Mutations in a minibinder against a DUF4348 domain-containing protein

An aromatic phenylalanine stood out at the binding site on the target, a DUF4348 domain-containing protein from Bacteroidota. It lay on a helix, between a stretch of aliphatic side chains and a cluster of acidic ones. All structures here were predicted, and every binding outcome was computed from them rather than measured.

Target sequence: MKYTKTVLITSIFYLFFINNHLHGQSKSKEELGNSLVESILSKNIESFKVLLLPKKVVLKLLENNTPENINKEERDSLMKQSESAYDNIFISQYENNFLKIVQLTETNKIDWSNLKFEILYKYSSKQHEYDPFLIHTRLINSDYNHFYFSAVRYKGKWFLEDEMEITKDEKYAPND

Starting 76-residue binder: MSEEEELLRALRRKAHSVLASRLGPGAIMLMIDVFAARSAEEIYQALLEARERSEPDSPMYRLADEVIRWYEENRR

A model of the two together, with the target as the first chain:
């Protein structure tokens, strides 16, 4: 009896940690932004990748939004192409983008401390519980002063969606 | 199939093919909008917005612009 309860509790913890590790757990833009910065500072590509909108979520969003009247063969073809693009193109581009940000940080001695993450723009979205944003923070550095990243709040959780960008000058104006 | 449905299907296929060819800022969001669209006009407006918010030499600008030009020629 005692060993059975211990094994059950341990198994529940293991499943909980696996699930949290494989899915984003950021509950705010600040938590997402801080996790992103920590991945950059630690040069940890795996801690960066867990912040991305997961493949399963992307494919579910695409499939759930396919119109009922679309031809089944067309739908299946589009879904297979999307999965292939995610696996073979998008992930590689996310990784390359992260590595570039790490390299720029080292080369230019970028100071990632004391950041304030601001929503510059909320994109229109027709999708339930899918809220895409452009987020900005000011960097204290003589040559690179602005960090931008695209994020999505999906069902109350925040994920990275697209490429990140460091610029020398303001590139995107705040939306009034 | 109506003319409007044929145009929507053709534009969705073209837009998806281009957007799936490389990641650009907002590409996943735009792919969702392309899948969800109920008319070619909805896809067209989403592409126009994506282009407007992108730098002219950025990947998203080029991807959106390619599909926009294709559509404008094919809807004549």
């Amino acid at each position: 009896m005692k060993y059975t309860k211990t094994v059950l509790i341990t198994s529940i913890f293991y499943l909980f940690f696996i699930n949290n590790h494989l899915h984003g757990q950021s509950k705010s833009k600040e938590e997402l932004g801080n996790s992103l910065v920590e991945s950059i500072l630690s040069k940890n590509i795996e801690s960066f990748k867990v912040l991305l909108l997961p493949k399963k979520v992307v494919l579910k969003l695409l499939e759930n939004n396919t119109p009922e009247n679309i031809n089944k063969e067309e739908r299946d073809s589009l879904m297979k192409q999307s999965e292939s693009a995610y696996d073979n193109i998008f992930i590689s581009q996310y990784e390359n983008n992260f590595l570039k940000i790490v390299q720029l940080t080292e080369t230019n001695k970028i100071d990632w401390s004391n950041l304030k993450f601001e929503i510059l723009y909320k994109y229109s979205s027709k999708q339930h519980e899918y809220d895409p944003f452009l987020i900005h923070t000011r960097l204290i550095n003589s040559d690179y002063n602005h960090f931008y990243f695209s994020a999505v709040r999906y069902k109350g959780k925040w994920f990275l969606e697209d490429e990140m960008e460091i610029t020398k000058d303001e590139k995107y104006a705040p939306n009034d | 199939m109506s003319e409007e449905e044929e145009l929507l299907r053709a534009l969705r296929r073209k837009a998806h093919s281009v957007l799936a060819s490389r990641l650009g800022p907002g590409a996943i969001m735009l792919m969702i909008d392309v899948f969800a669209a109920r008319s070619a006009e909805e896809i067209y407006q989403a592409l126009l917005e994506a282009r407007e918010r992108s730098e002219p030499d950025s990947p998203m600008y080029r991807l959106a612009d390619e599909v926009i030009r294709w559509y404008e020629e094919n809807r004549r």

The binder's first two helices and their connecting loop formed the starting interface, with the loop near target Phe90. Each candidate was compared with the template, the best design up to that point, and replaced it only if it ranked higher. Below, mutated residues belong to the binder and their contact partners to the target.

Candidate 1. Arg12→Met + Gly26→Lys replaced a first-helix arginine lying against Ile70 and Leu78, and a loop glycine whose backbone hydrogen-bonded to Asp162. Given both mutations, the binder was predicted to bind far worse. No reliable complex emerged. Losing the arginine's charge or the glycine's backbone freedom could each have been responsible.

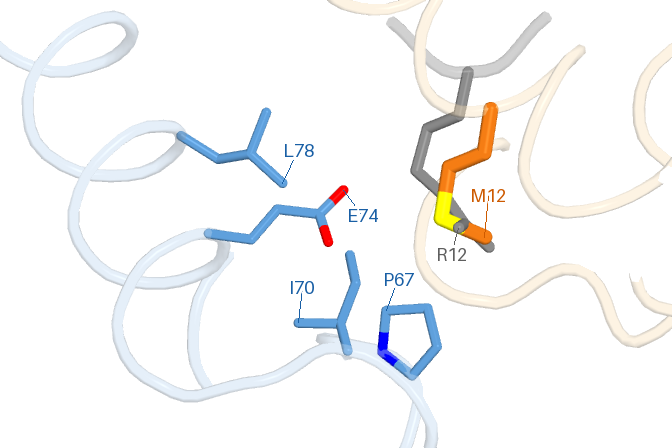
Arg12→Met near target Pro67, Ile70, Glu74 and Leu78, with the old side chain gray, the new one orange and target residues blue. Each close-up shows one of several predicted models, with close polar atoms joined by dashes; only those that persist from model to model count as bonds in the text.

Candidate 2. Ala37→Gln enlarged a residue just past the second helix that only grazed Pro67. Once it was made, the expected grip was far looser than the template's. The binder could not be placed with confidence. The slight original contact did not explain this, though the position may need a small residue.

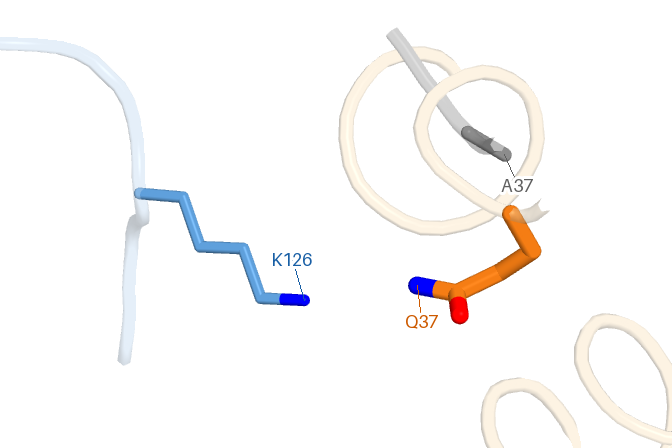
Ala37→Gln, shown with target Lys126.

Candidate 3. Met29→Pro altered the first turn of the second helix, where methionine rested on Tyr130 and Pro132. The variant was predicted to be better able to bind and became the template. Proline retained the Tyr130 contact. Binder Pro25 settled against Phe90 and Tyr94, and binder His16 gained a hydrogen bond to Gln81, while binder Leu23 lost its hold on Gln93 and Tyr94. Proline is often tolerated in a helix's first turn and may have steadied the adjoining loop.

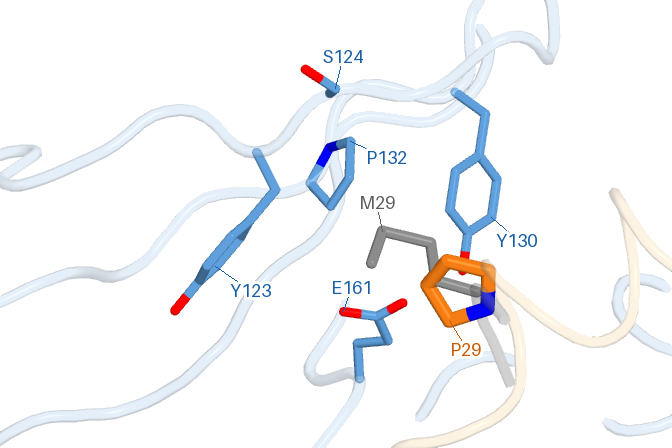
Met29→Pro among target Tyr123, Ser124, Tyr130, Pro132 and Glu161.

Candidate 4. Leu23→Ala + Ala37→Pro changed loop residues in marginal contact with Gln93 and Pro67, respectively. With this pair, predicted binding was far worse, and no dependable binding arrangement was found. Position 37 had now been altered in two unfavorable candidates, but the smaller side chain at 23 could also have contributed.

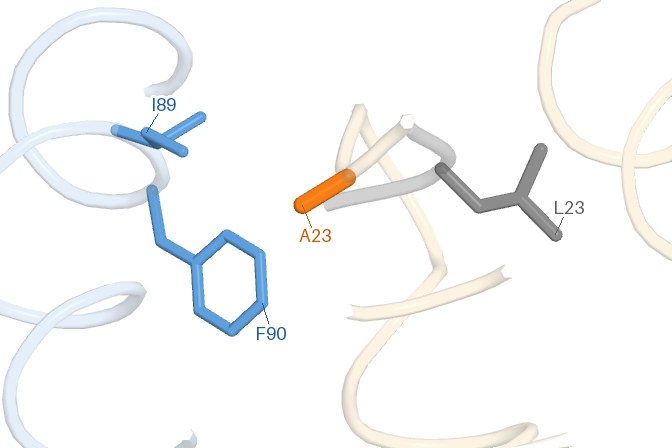
Leu23→Ala near target Ile89 and Phe90.

Candidate 5. His16→Arg + Ala20→Lys + Glu49→Pro affected the first and third helices. His16 lay against Leu78 and hydrogen-bonded to Gln81 and Ser82; Ala20 brushed Ala85, Ile89 and Phe90; Glu49 brushed Lys126. After these mutations, the modelled grip was far looser, and the binder's placement was uncertain. A lysine facing nonpolar residues and a proline within a helix were both plausible causes.

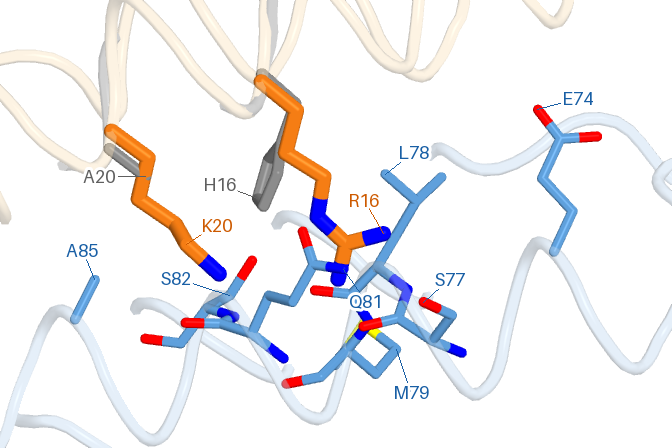
His16→Arg + Ala20→Lys, overlaid on the template's pose near target Glu74, Leu78, Gln81, Ser82 and Ala85.

Candidate 6. Arg12→Lys + Phe35→Tyr modified an arginine that formed a salt bridge with Glu74 and touched Leu78, and a second-helix ring seated against Leu62, Thr66 and Leu78. The variant was predicted to be far less able to bind. Although both mutations were conservative, no trustworthy complex resulted. Lysine may have reproduced arginine's geometry poorly, or the tyrosine hydroxyl may have been unwelcome among the leucines.

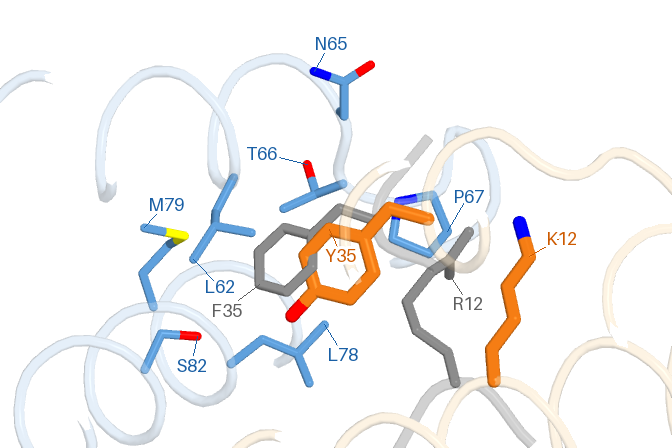
Phe35→Tyr + Arg12→Lys with target Leu62, Thr66, Pro67, Leu78 and Met79.

Candidate 7. Ile28→Asp replaced a second-helix residue nestled against Val58 and Phe90. Given aspartate here, the binder was expected to bind far worse. It had no well-defined position on the target. This lone mutation probably removed hydrophobic contact while putting a negative charge on a nonpolar patch, close to acidic target Glu161.

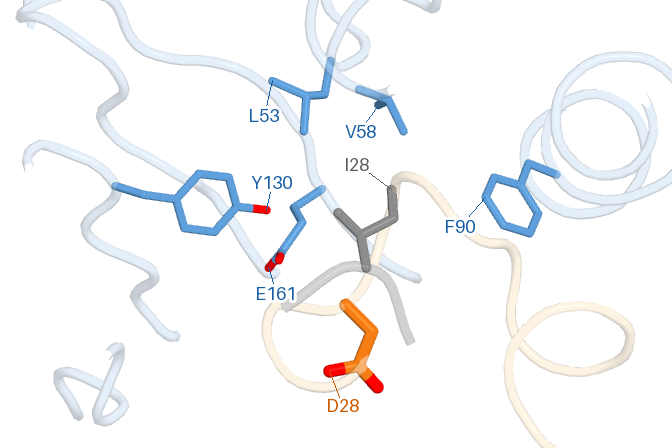
Ile28→Asp, overlaid on the template's pose near target Leu53, Val58, Phe90, Tyr130 and Glu161.

Candidate 8. Pro25→Arg changed the loop residue resting on Phe90 and Tyr94. Once it was made, the predicted grip was tighter, and the candidate became the template. Arginine formed salt bridges with Asp162 and Glu165, hydrogen-bonded to Ser150 and the Glu163 backbone, and lay along Tyr123 and Leu134. Binder Leu23 regained contact with Phe90 and Gln93. A long, positive side chain evidently suited the acidic cluster.

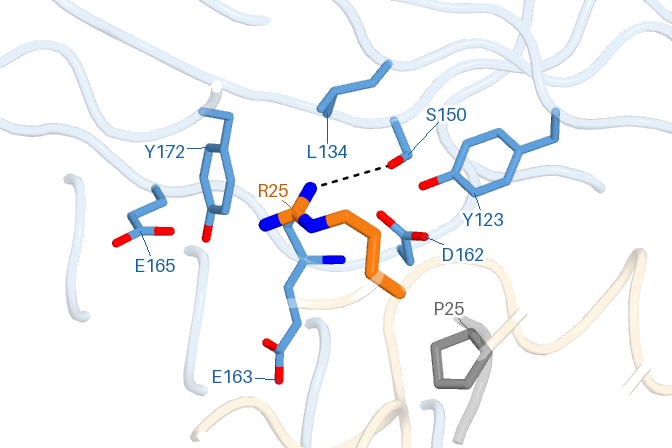
Pro25→Arg, with the two binders overlaid, among target Tyr123, Leu134, Ser150, Asp162, Glu163 and Glu165.

Candidate 9. Arg22→Met + Ala36→Ser + Arg53→Glu involved three regions. In the loop, Arg22 skimmed Ile89, Phe90 and Gln93; on the second helix, Ala36 touched Asn65 and shared a backbone hydrogen bond with it; on the third, Arg53 leaned on Tyr121 and Tyr123. The variant was predicted to be far less able to bind. Met22 remained peripheral, Ser36 touched Asn65 without the hydrogen bond, and Glu53 made no lasting contact. The changes at 36 and 53 seemed the likelier causes.

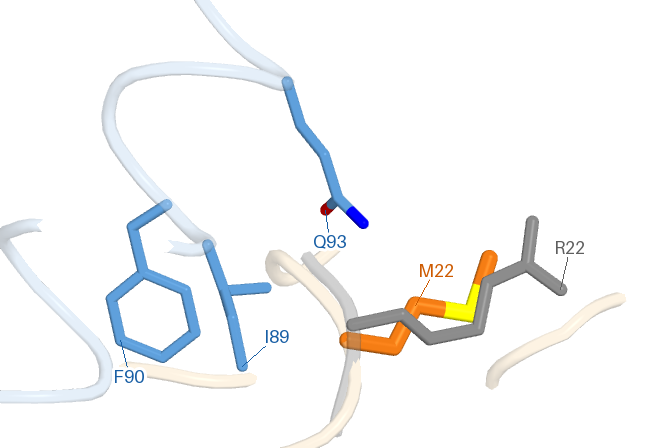
Arg22→Met beside target Ile89, Phe90 and Gln93.

Candidate 10. Arg9→Val + His16→Met + Arg22→Glu replaced a first-helix arginine paired with Glu74, the histidine contacting Leu78, Gln81 and Ser82, and the peripheral loop arginine. With all three, predicted binding was about the same, so the template stayed. Val9 still touched Glu74, Met16 kept only Leu78, and Glu22 remained marginal. The lost salt bridge and Ser82 hydrogen bond appeared dispensable, unless small gains offset them.

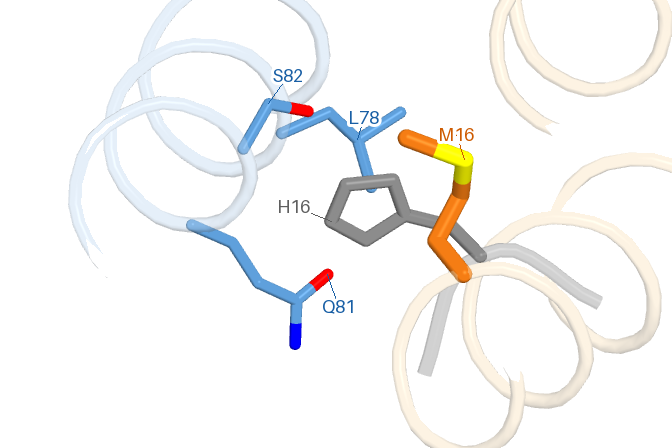
His16→Met beside target Leu78, Gln81 and Ser82.

Candidate 11. Leu23→His + Arg25→Val changed a loop leucine touching Phe90, Gln93, Tyr94, Asp162 and Glu163, and the arginine in the acidic cluster. After both mutations, the computed grip was far looser. His23 engaged only Gln93. Val25 touched Tyr123 and Ser150 and hydrogen-bonded to Asp162 through its backbone, but could form no salt bridges. Losing those bridges probably mattered, though the histidine may have shared responsibility.

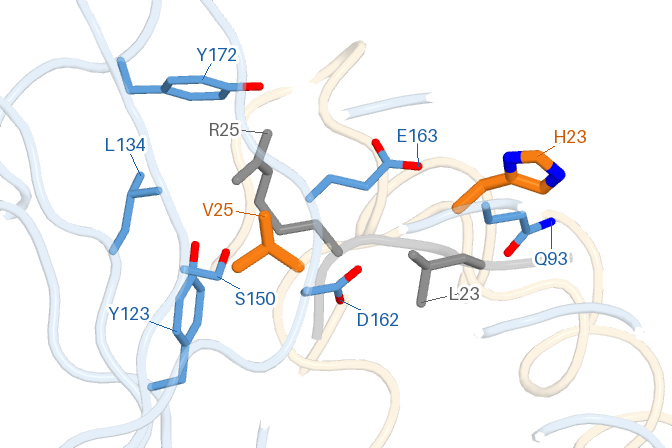
Arg25→Val + Leu23→His with target Gln93, Tyr123, Ser150, Asp162 and Glu163.

Candidate 12. Glu55→Met altered a loop residue after the third helix, in faint contact with Lys171 and Tyr172. The variant was predicted to be about as able to bind and was not retained. Methionine lay against Lys171, suggesting that this edge position did not require a negative charge.

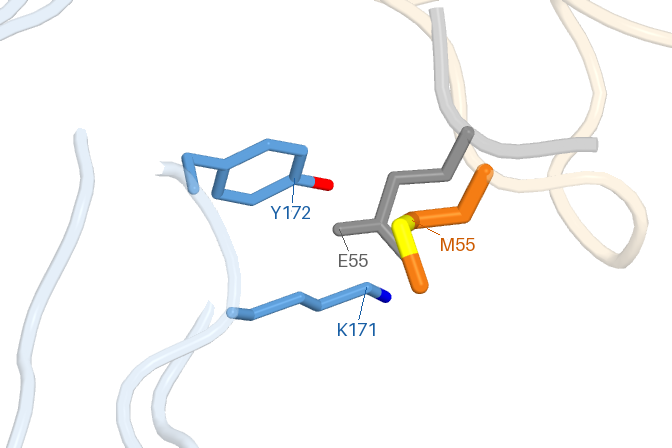
Glu55→Met beside target Lys171 and Tyr172.

Candidate 13. Ser21→Tyr enlarged a residue near the end of the first helix that just reached Ile89. Given tyrosine here, the binder was expected to bind far worse. The ring rested on Ile89, but binder Arg25 lost close contact with Asp162 and binder Ile32 with Tyr130. The added bulk may have nudged the binder away from more valuable contacts.

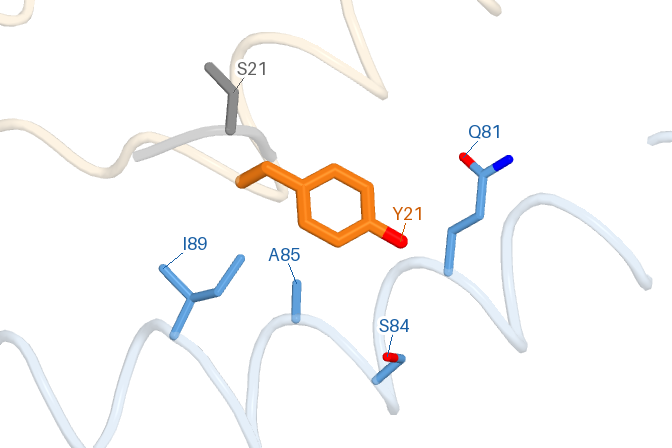
Ser21→Tyr near target Gln81, Ser84, Ala85 and Ile89.

Candidate 14. Arg9→Val + Leu23→Pro + Ala27→Arg changed the arginine paired with Glu74, the loop leucine spanning Phe90, Gln93, Tyr94, Asp162 and Glu163, and an alanine grazing Phe90 at the start of the second helix. Once these were made, the modelled grip was tighter, and all three entered the template. Arg27 lay on Phe90, formed a salt bridge with Asp162, and hydrogen-bonded to Gln93 and, through its backbone, Glu161. Pro23 touched Gln93 and Glu163, and Val9 touched Glu74. Arginine could plausibly serve both the aromatic ring and the acids, while proline may have stiffened the loop, but no mutation was tested alone.

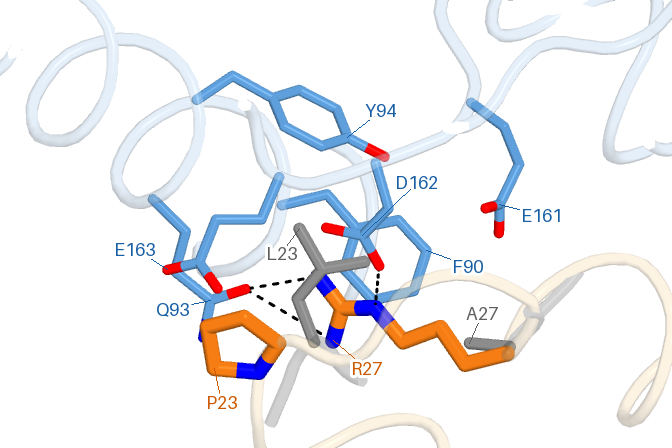
Leu23→Pro + Ala27→Arg among target Phe90, Gln93, Tyr94, Glu161, Asp162 and Glu163.

Candidate 15. His16→Met + Phe35→Met replaced the histidine contacting Leu78, Gln81 and Ser82 and the ring against Leu62 and Leu78. The variant was predicted to be better able to bind and became the template. Both methionines touched Leu78, and Met35 also kept Leu62. No new partners explained the gain, although flexible nonpolar chains may have fitted the leucines more closely. His16→Met had appeared in neutral candidate 10, but the different background prevented crediting Met35 alone.

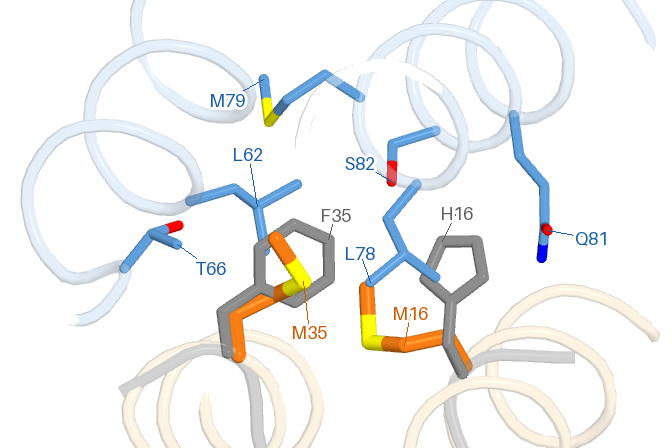
Phe35→Met + His16→Met with target Leu62, Leu78, Met79, Gln81 and Ser82.

Candidate 16. Met31→Pro changed a second-helix residue resting on Phe90. With this mutation, predicted binding was far worse, and no credible complex was obtained. Unlike position 29, this site lay beyond the first turn, so proline probably disrupted the helix as well as removing a long hydrophobic side chain.

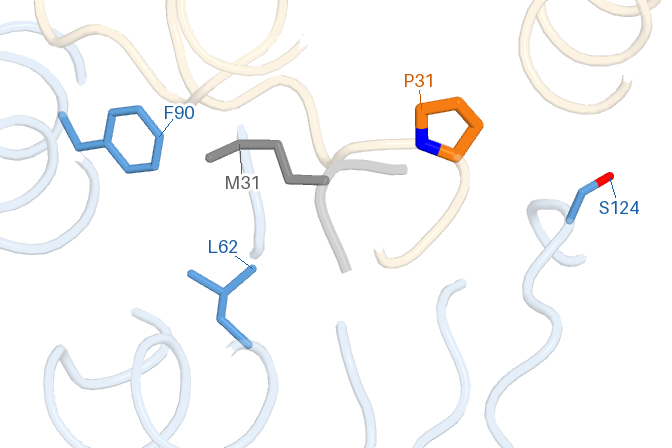
Met31→Pro, overlaid on the template's pose near target Leu62, Phe90 and Ser124.

Candidate 17. Arg12→Pro + Arg13→Val + Arg53→Lys replaced three helical arginines. Arg12 engaged Glu74 and Leu78, Arg13 skimmed Leu78, and Arg53 hydrogen-bonded to the Lys122 backbone. After these mutations, the expected grip was far looser. Pro12 had no persistent contact, Val13 stayed marginal, and Lys53 hydrogen-bonded to Ser124 instead. Binder Val9 also lost Glu74, consistent with proline distorting the first helix in addition to removing the salt bridge.

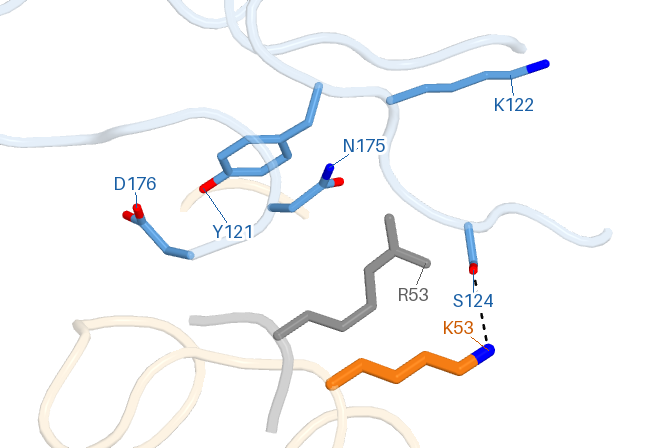
Arg53→Lys near target Tyr121, Lys122, Ser124, Asn175 and Asp176.

Candidate 18. Glu55→Ile changed the loop glutamate, which now lay against Lys171 and Tyr172. The variant was predicted to be about as able to bind and was not retained. Isoleucine kept the Lys171 contact, while binder Arg38 lost a salt bridge with Glu68. As with methionine, the result suggested a tolerant position.

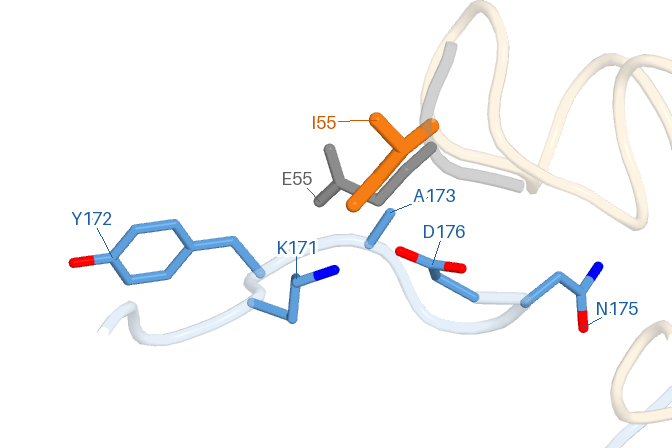
Glu55→Ile near target Lys171, Tyr172, Ala173, Asn175 and Asp176.

Candidate 15 was the best design overall, with a confidently modelled interface and far better predicted binding than the starting binder. It carried Arg9→Val + His16→Met + Leu23→Pro + Pro25→Arg + Ala27→Arg + Met29→Pro + Phe35→Met.

Final sequence: MSEEEELLVALRRKAMSVLASRPGRGRIPLMIDVMAARSAEEIYQALLEARERSEPDSPMYRLADEVIRWYEENRR

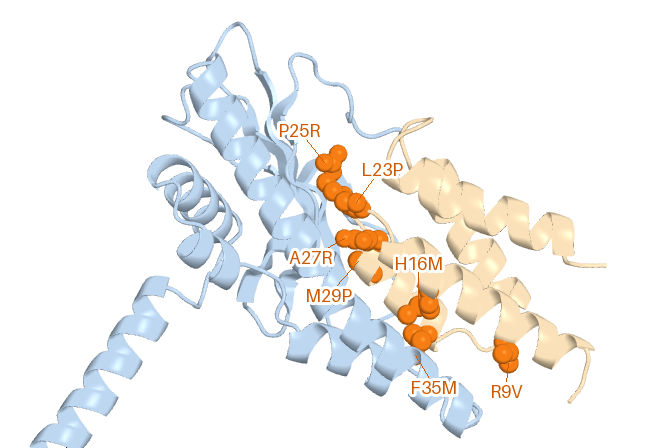
The final complex, with the target pale blue, the binder pale orange and side chains that differ from the start as orange spheres.

The predictions favored a binder that combined positive charge at the target's acidic cluster with nonpolar contact along its helices. Arginine at binder position 25, reaching target Glu163 and Glu165, had the clearest support. A second arginine at 27, spanning target Phe90 and Asp162, belonged to a favored combination. Hydrophobic binder residues Ile28, Met31 and Ile32 covered the patch formed by target Val58, Leu61, Leu62 and Phe90, and methionines at binder positions 16 and 35 met target Leu78. Proline suited binder position 29 and was compatible with position 23. Binder Arg12, paired with target Glu74, appeared worth keeping, although it was never mutated alone, whereas positions 9 and 55 seemed permissive.

The predictions disfavored a negative charge at binder position 28, a bulky ring at 21, glutamine in place of Ala37, and proline within the body of a helix, as at position 31.